Target, excinuclease ABC subunit C from bacteria: MYDVYILQSKTSHRYYAGSTQDLANRFDEHNRGESRSTRSGIPWVVVQVEHFETRAEAMAQEKRIKSRGIARYLAGVGKQPG

Starting antibody Fv, with the heavy chain (HC) and light chain (LC) each numbered sequentially: VH: QVQLQESGPGLVAPSQSLSITCTVSGFSFTVYEDNWVRQPPGKGLEWLGMISYNGVLGYNSALKSRLSISKDNSKSQVFLKMNSLHTDDTARYYCARRVLVAMAYWGQGTTLTVSS VL: DIVLTQSPASLSASVGETVTITCRASGNKKLLIAWYQQKQGKSPQLLVYSTSSLADGVPSRFSGSGSGTQYSLKINSLQPEDFGSYYCQHGLSAPRTFGGGTKLEIK

Predicted complex (target, then binder):
Amino acid sequence: MYDVYILQSKTSHRYYAGSTQDLANRFDEHNRGESRSTRSGIPWVVVQVEHFETRAEAMAQEKRIKSRGIARYLAGVGKQPG
Amino acid sequence: QVQLQESGPGLVAPSQSLSITCTVSGFSFTVYEDNWVRQPPGKGLEWLGMISYNGVLGYNSALKSRLSISKDNSKSQVFLKMNSLHTDDTARYYCARRVLVAMAYWGQGTTLTVSS
Amino acid sequence: DIVLTQSPASLSASVGETVTITCRASGNKKLLIAWYQQKQGKSPQLLVYSTSSLADGVPSRFSGSGSGTQYSLKINSLQPEDFGSYYCQHGLSAPRTFGGGTKLEIK
């Protein structure tokens, strides 16, 4: 099982998207500052998760989310509250 | 408003099969995940499985040989099937929908009694 | 599948007290834990997700935390409406499991 996840920074409100086989560990790594790309936005919260059976499917979805724009993608997912 | 409602047979004999339908109304999200959860009388919650909007399936490992989850998007329905029923399968069965990170939409549940 | 062991199985407390319910995971992997409240005869309701994030509309007297394989739900200043059962769940990745539950009775 592969997870495609989206984080939002509590400080900057910016988004980050990634994929992993171990979401809890990867989320903790981001909030410990172990990834350069997310270090400046600590702390992060998880705002979306999608599951995939293969790595190829997860990587394709991650690319789609990033190319569409993460905020725009999330607006299409969660149109509530109205 | 979003509503989930389970419907099922109520009473089934051992060794037979269960089919429960979850009907979803008032929903506008395009990305979601539907989960099945059961609760035996006086006991805790047990996750059974899920189906995502794009058809990804997950099952409780101890039960997966007896479970099948499917959906019919044209009817806004999700289905749970369970084979080879035992009296231990007596429980209240819930469907619950996860949107974003929250399983915030729960049906009221439907009771299944497995008895001869 | 991961086993979640909740403690205590039941507890009694007075209105205004602070209580803590714990959830311990089998194995040594970190988890993202959700907490649910269930009133008798009702469907479960989400309180906390991702270990420490409070769901919308949940009072701030609820908080979640975790360290290692141990996770906690804390309820400050208990109110009469907090009576019920509480379940932890490891929950954003499949397969999911629930803890055995904690029944909170108000004295």

All structures and binding effects here come from computed predictions, not from laboratory tests.

## Variant 1

How does HC Y105R change predicted binding?

Result: It boosts predicted binding. In CDR-H3, Y105 hydrogen-bonds to target Q80, whereas arginine finds no lasting partner. The benefit may be indirect: HC V99 gains a backbone hydrogen bond to target Q48 and LC K30 meets target A24, although HC R98 loses its bond to target V49. This variant becomes the template, the base for further mutations.

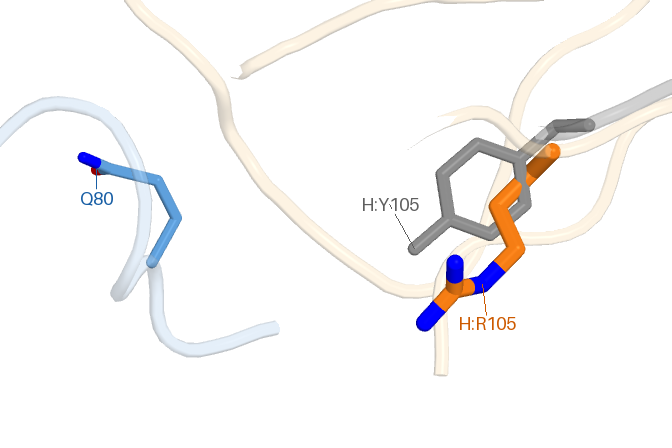
HC Y105R near target Q80, with the old side chain gray, the new one orange and target residues blue. Each close-up shows one of several predicted models, with close polar atoms joined by dashes; the text goes by what most predictions agree on, which may be fewer bonds.

## Variant 2

Do HC T30Q and R98F weaken predicted binding?

Result: Yes, sharply. Position 30 in CDR-H1 only grazes the target with either residue. In CDR-H3, phenylalanine loses arginine's faint contact with target V49 and H51, and LC R96 also lets go of that histidine. Removing polar groups here may be costly, but neither mutation is isolated.

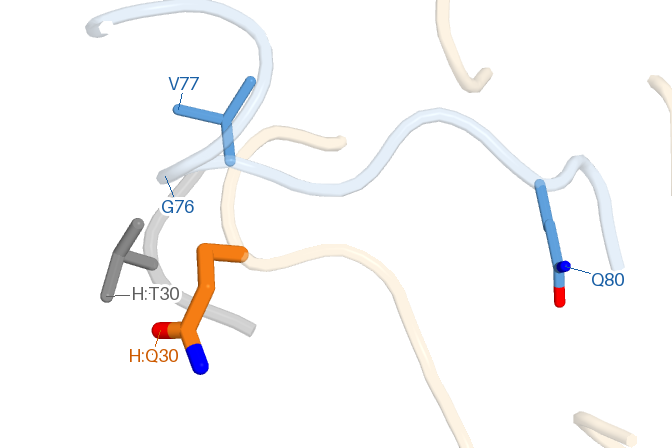
HC T30Q with target G76, V77 and Q80.

## Variant 3

Does predicted binding rise after HC F29R and L100G with LC L31Y and S53E?

Result: Yes, it rises. In CDR-L2, E53 forms a salt bridge with target K10 and rests against V45, which serine only brushed. HC G100 trades leucine's contact with target V77 for a backbone hydrogen bond to V49, perhaps because glycine lets the loop approach the strand. HC 29 and LC 31 remain marginal contacts. All four mutations enter the template, their individual shares unknown.

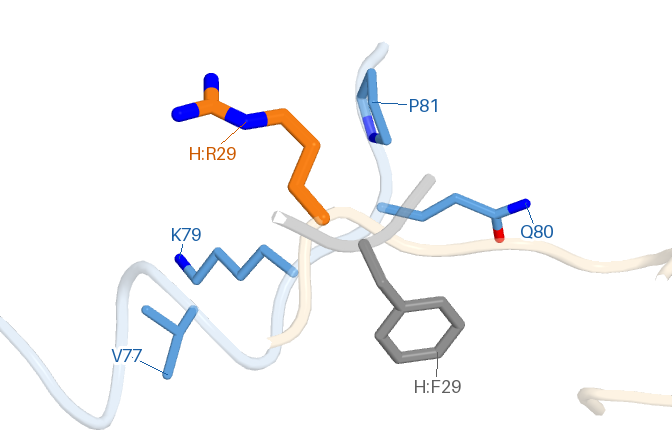
HC F29R with target V77, K79, Q80 and P81.

## Variant 4

Are HC T30M and V56T with LC K29N and L92D likely to hurt the interaction?

Result: Yes, the predicted loss is large, and no reliable pose emerges. In the template, HC T30 hydrogen-bonds to target V77, HC V56 touches target M1 and H51, and LC K29 skims target D22. LC L92 lies against target L23 and V49, a greasy site that would plausibly reject aspartate, though the cause stays uncertain.

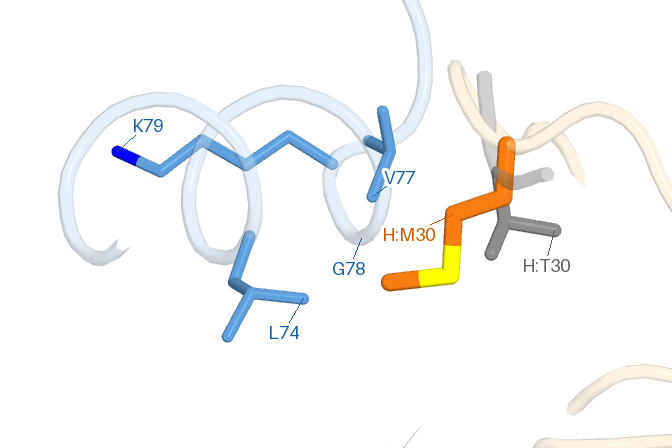
HC T30M, laid onto the template's pose, with target L74, V77, G78 and K79.

## Variant 5

Do HC S28E and R29K with LC E53P and A94S undermine the template's predicted binding?

Result: Yes, they undermine it. LC P53 keeps the contact with target V45 but has no charge to pair with K10, a likely cost. HC E28 gives up serine's packing against target Q80, and LC S94 loses alanine's faint contacts. New backbone bonds from HC K29 to target V77 and G78 apparently do not compensate.

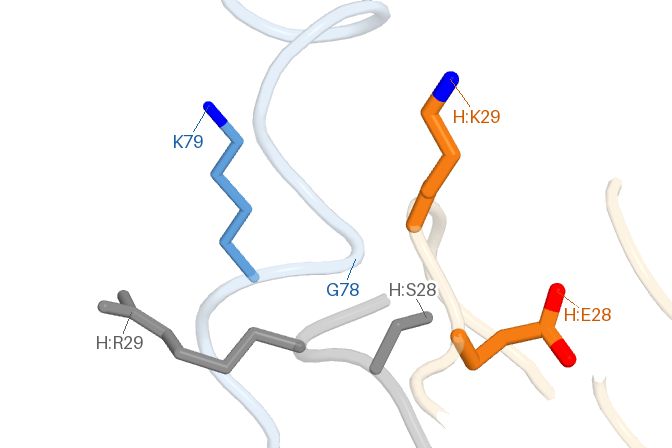
HC R29K and S28E with target G78 and K79, the template laid onto the new pose.

## Variant 6

Is the antibody predicted to be a worse binder after HC R29W and LC L92S?

Result: Yes, it is predicted to bind worse. HC W29 settles against target G78, which arginine only grazed. In CDR-L3, however, S92 loses leucine's packing against target L23 and V49 and its backbone bond to H51. Serine is probably too small and polar for this patch.

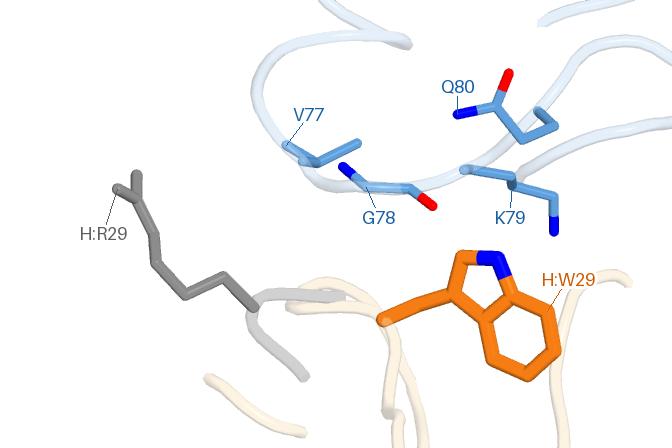
HC R29W with target V77, G78, K79 and Q80, the template laid onto the new pose.

## Variant 7

How do HC F27Y and LC L32I change predicted binding?

Result: They leave it about as is. HC Y27 replaces a backbone bond to target Q80 with bonds to the G78 and K79 backbone. In CDR-L1, I32 keeps leucine's contacts with target A24 and F27 but drops L23. These conservative swaps seem to trade evenly, and the template stays unchanged.

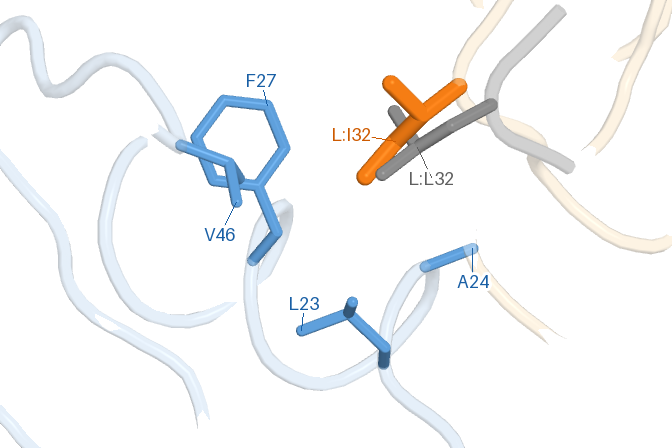
LC L32I with target L23, A24, F27 and V46.

## Variant 8

Do LC G91D and L92M weaken predicted binding?

Result: No, they strengthen it. Neither residue at LC 91 holds a target contact. Flexible, nonpolar M92 stays on target L23, gains A24 and releases V49 and H51. The pose shifts, bringing HC V24 and G26 to target Q80 and HC F27 to target G78, while HC E33 loses its bond to target H51. The gain may come from this repositioning, and both mutations join the template.

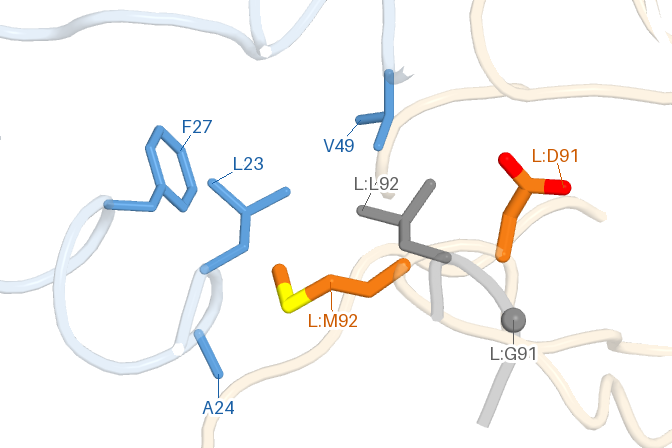
LC L92M and G91D with target L23, A24, F27 and V49.

## Variant 9

Does predicted binding rise after HC E33D and LC L32V?

Result: No, it falls steeply. HC 33 only brushes target H51 with either acid. LC V32 touches target F27 instead of V46, and the shifted pose loses the HC contacts just gained at target G78 and Q80. Valine may be too short to hold the template's arrangement.

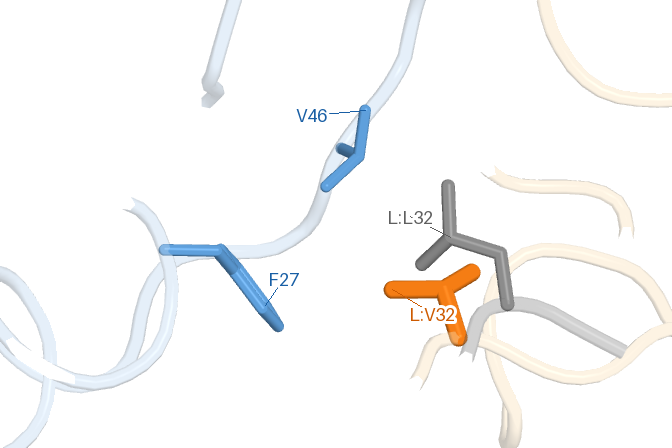
LC L32V with target F27 and V46.

## Variant 10

Are HC F27N and T30S likely to hurt the interaction?

Result: Yes, they are predicted to hurt it. N27 loses the ring's packing along target V77, G78 and K79. S30 moves its backbone bond from target G76 to V77 and loses threonine's packing. The pose shifts, and the smaller side chains may support CDR-H1 less well.

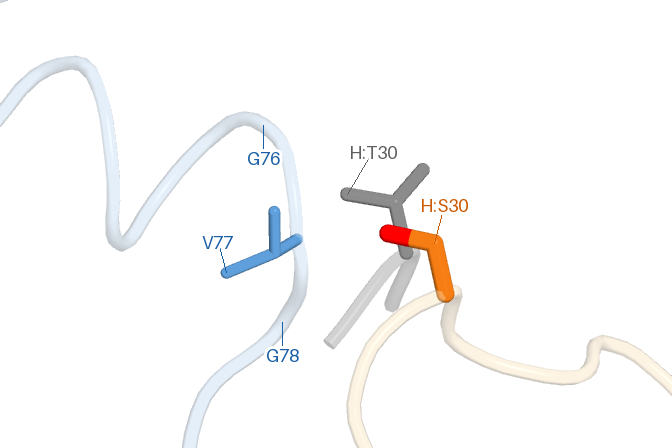
HC T30S with target G76, V77 and G78.

## Variant 11

Do HC S28I, R29T, R97K and R98D undermine the template's predicted binding?

Result: Yes, severely, and no trustworthy pose remains. In the template, HC S28 bonds to target G78, R29 to target Q48 and L74, and R98 to target V49, while R97 skims target Q80. Threonine lacks arginine's reach and aspartate reverses its charge, but any explanation is tentative.

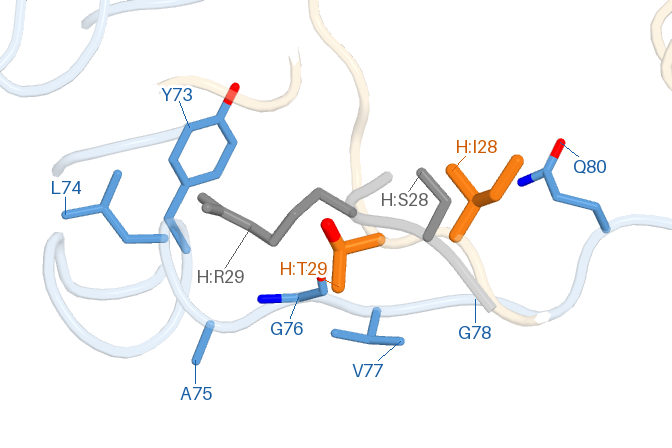
HC R29T and S28I, laid onto the template's pose, with target Y73 through G78 and Q80.

## Variant 12

Is the antibody predicted to be a worse binder after LC L32R?

Result: Yes, it is predicted to bind far worse, from this mutation alone. Like valine before it, arginine moves from target V46 to F27, and the shifted pose loses HC contacts at target G78 and Q80. This hydrophobic site appears to want a nonpolar side chain of about leucine's size.

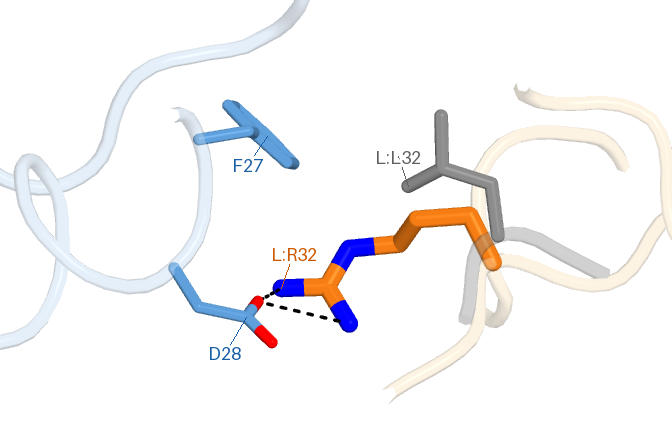
LC L32R with target F27 and D28, the template laid onto the new pose.

## Variant 13

How do HC N54S and LC E53N change predicted binding?

Result: They erode it. In CDR-H2, S54 gains a bond to the target H51 backbone and packs against F52, which asparagine only grazed. Neutral LC N53, however, loses the salt bridge to target K10, and the pose shifts. As with proline, the missing charge is a plausible cause.

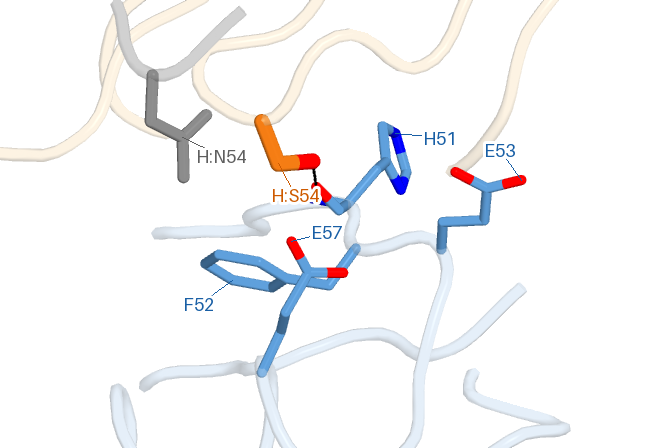
HC N54S with target H51, F52, E53 and E57.

## Variant 14

Do HC G26E, F27T and V101W with LC S50F weaken predicted binding?

Result: Yes, greatly. HC E26 loses glycine's backbone bond to target Q80, and T27 loses the ring's packing. HC W101 moves from target Q48 and V49 to V47, while LC F50 touches target V46 but lacks serine's hydroxyl to bond with its backbone. Two bulky rings may crowd this strand and encourage the accompanying pose shift.

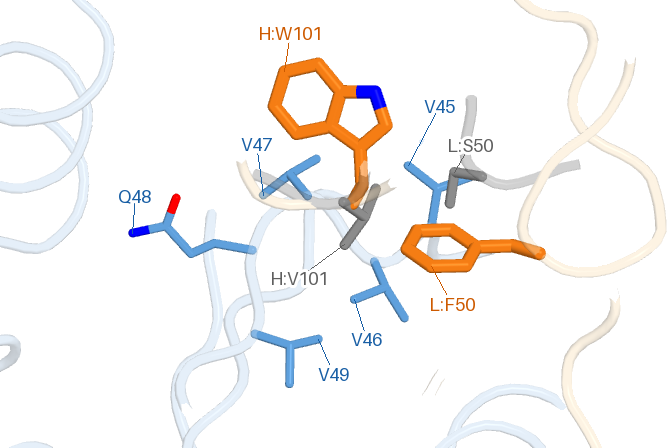
HC V101W and LC S50F with target V45 through V49.

## Variant 15

Does predicted binding rise after HC R98Y and LC S52N?

Result: No, it falls. HC Y98 loses arginine's hydrogen bond to the target V49 backbone, and the pose shifts. LC 52 has no stable contact with either residue, so the arginine is the likelier loss: its long side chain suits donating a bond to a backbone carbonyl.

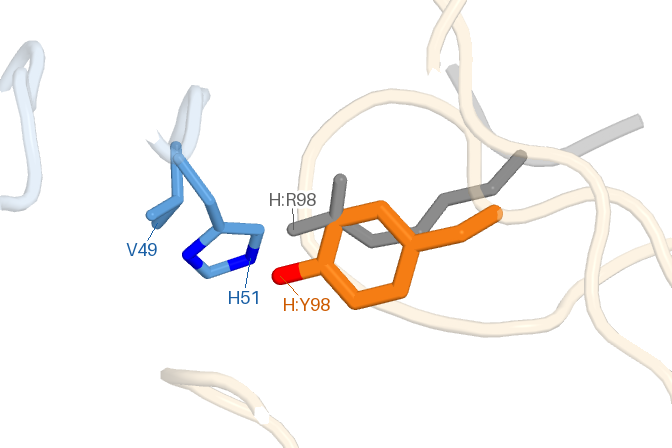
HC R98Y with target V49 and H51.

## Variant 16

Are HC F27E, M50L, R97Y and V101K likely to hurt the interaction?

Result: No, predicted binding stays about the same. HC E27 loses the ring's packing, and L50 and Y97 lose faint contacts. In a shifted pose, HC K101 leaves target Q48 and V49 for a backbone bond to V47, and HC E33 regains target H51. These gains may offset the losses, and the template stands.

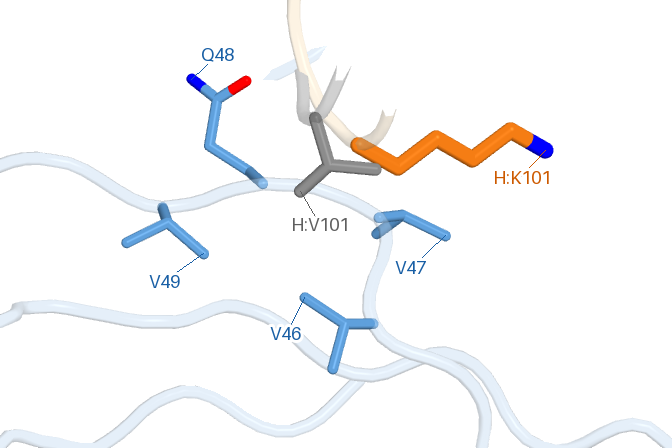
HC V101K with target V46 through V49.

## What the target wants

Variant 8 is the best design, predicted to bind far better than the start and with a confidently modelled interface. It carries HC F29R, L100G and Y105R with LC L31Y, S53E, G91D and L92M.

Its sequence: VH: QVQLQESGPGLVAPSQSLSITCTVSGFSRTVYEDNWVRQPPGKGLEWLGMISYNGVLGYNSALKSRLSISKDNSKSQVFLKMNSLHTDDTARYYCARRVGVAMARWGQGTTLTVSS VL: DIVLTQSPASLSASVGETVTITCRASGNKKYLIAWYQQKQGKSPQLLVYSTSELADGVPSRFSGSGSGTQYSLKINSLQPEDFGSYYCQHDMSAPRTFGGGTKLEIK

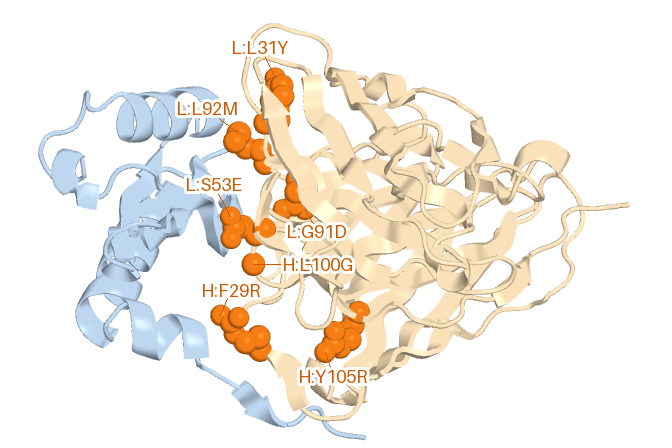
The final complex, with the target pale blue, the binder pale orange and side chains that differ from the start as orange spheres.

The predictions favor medium-sized nonpolar side chains at LC 32 and 92, covering target V46, L23 and A24. Charges flank this patch: LC E53, K29 and K30 pair with target K10, D22 and D28, respectively. Along the target's strand, the favored design uses HC R98 and LC S50 to bond to the backbone, HC V101 for packing, and HC Y53 and LC R96 to bond to target E50 and H51. HC 26 to 30 follow target G76 to Q80, largely through backbone bonds, and the ring at HC 27 is not always essential.

The clearest thing to avoid is arginine at LC 32. With less certainty, because the mutations came in groups, the predictions also disfavor valine there, small polar or acidic residues at LC 92, removing the charge at LC 53, replacing HC R98 or T30, and placing bulky rings at HC 101 and LC 50 together.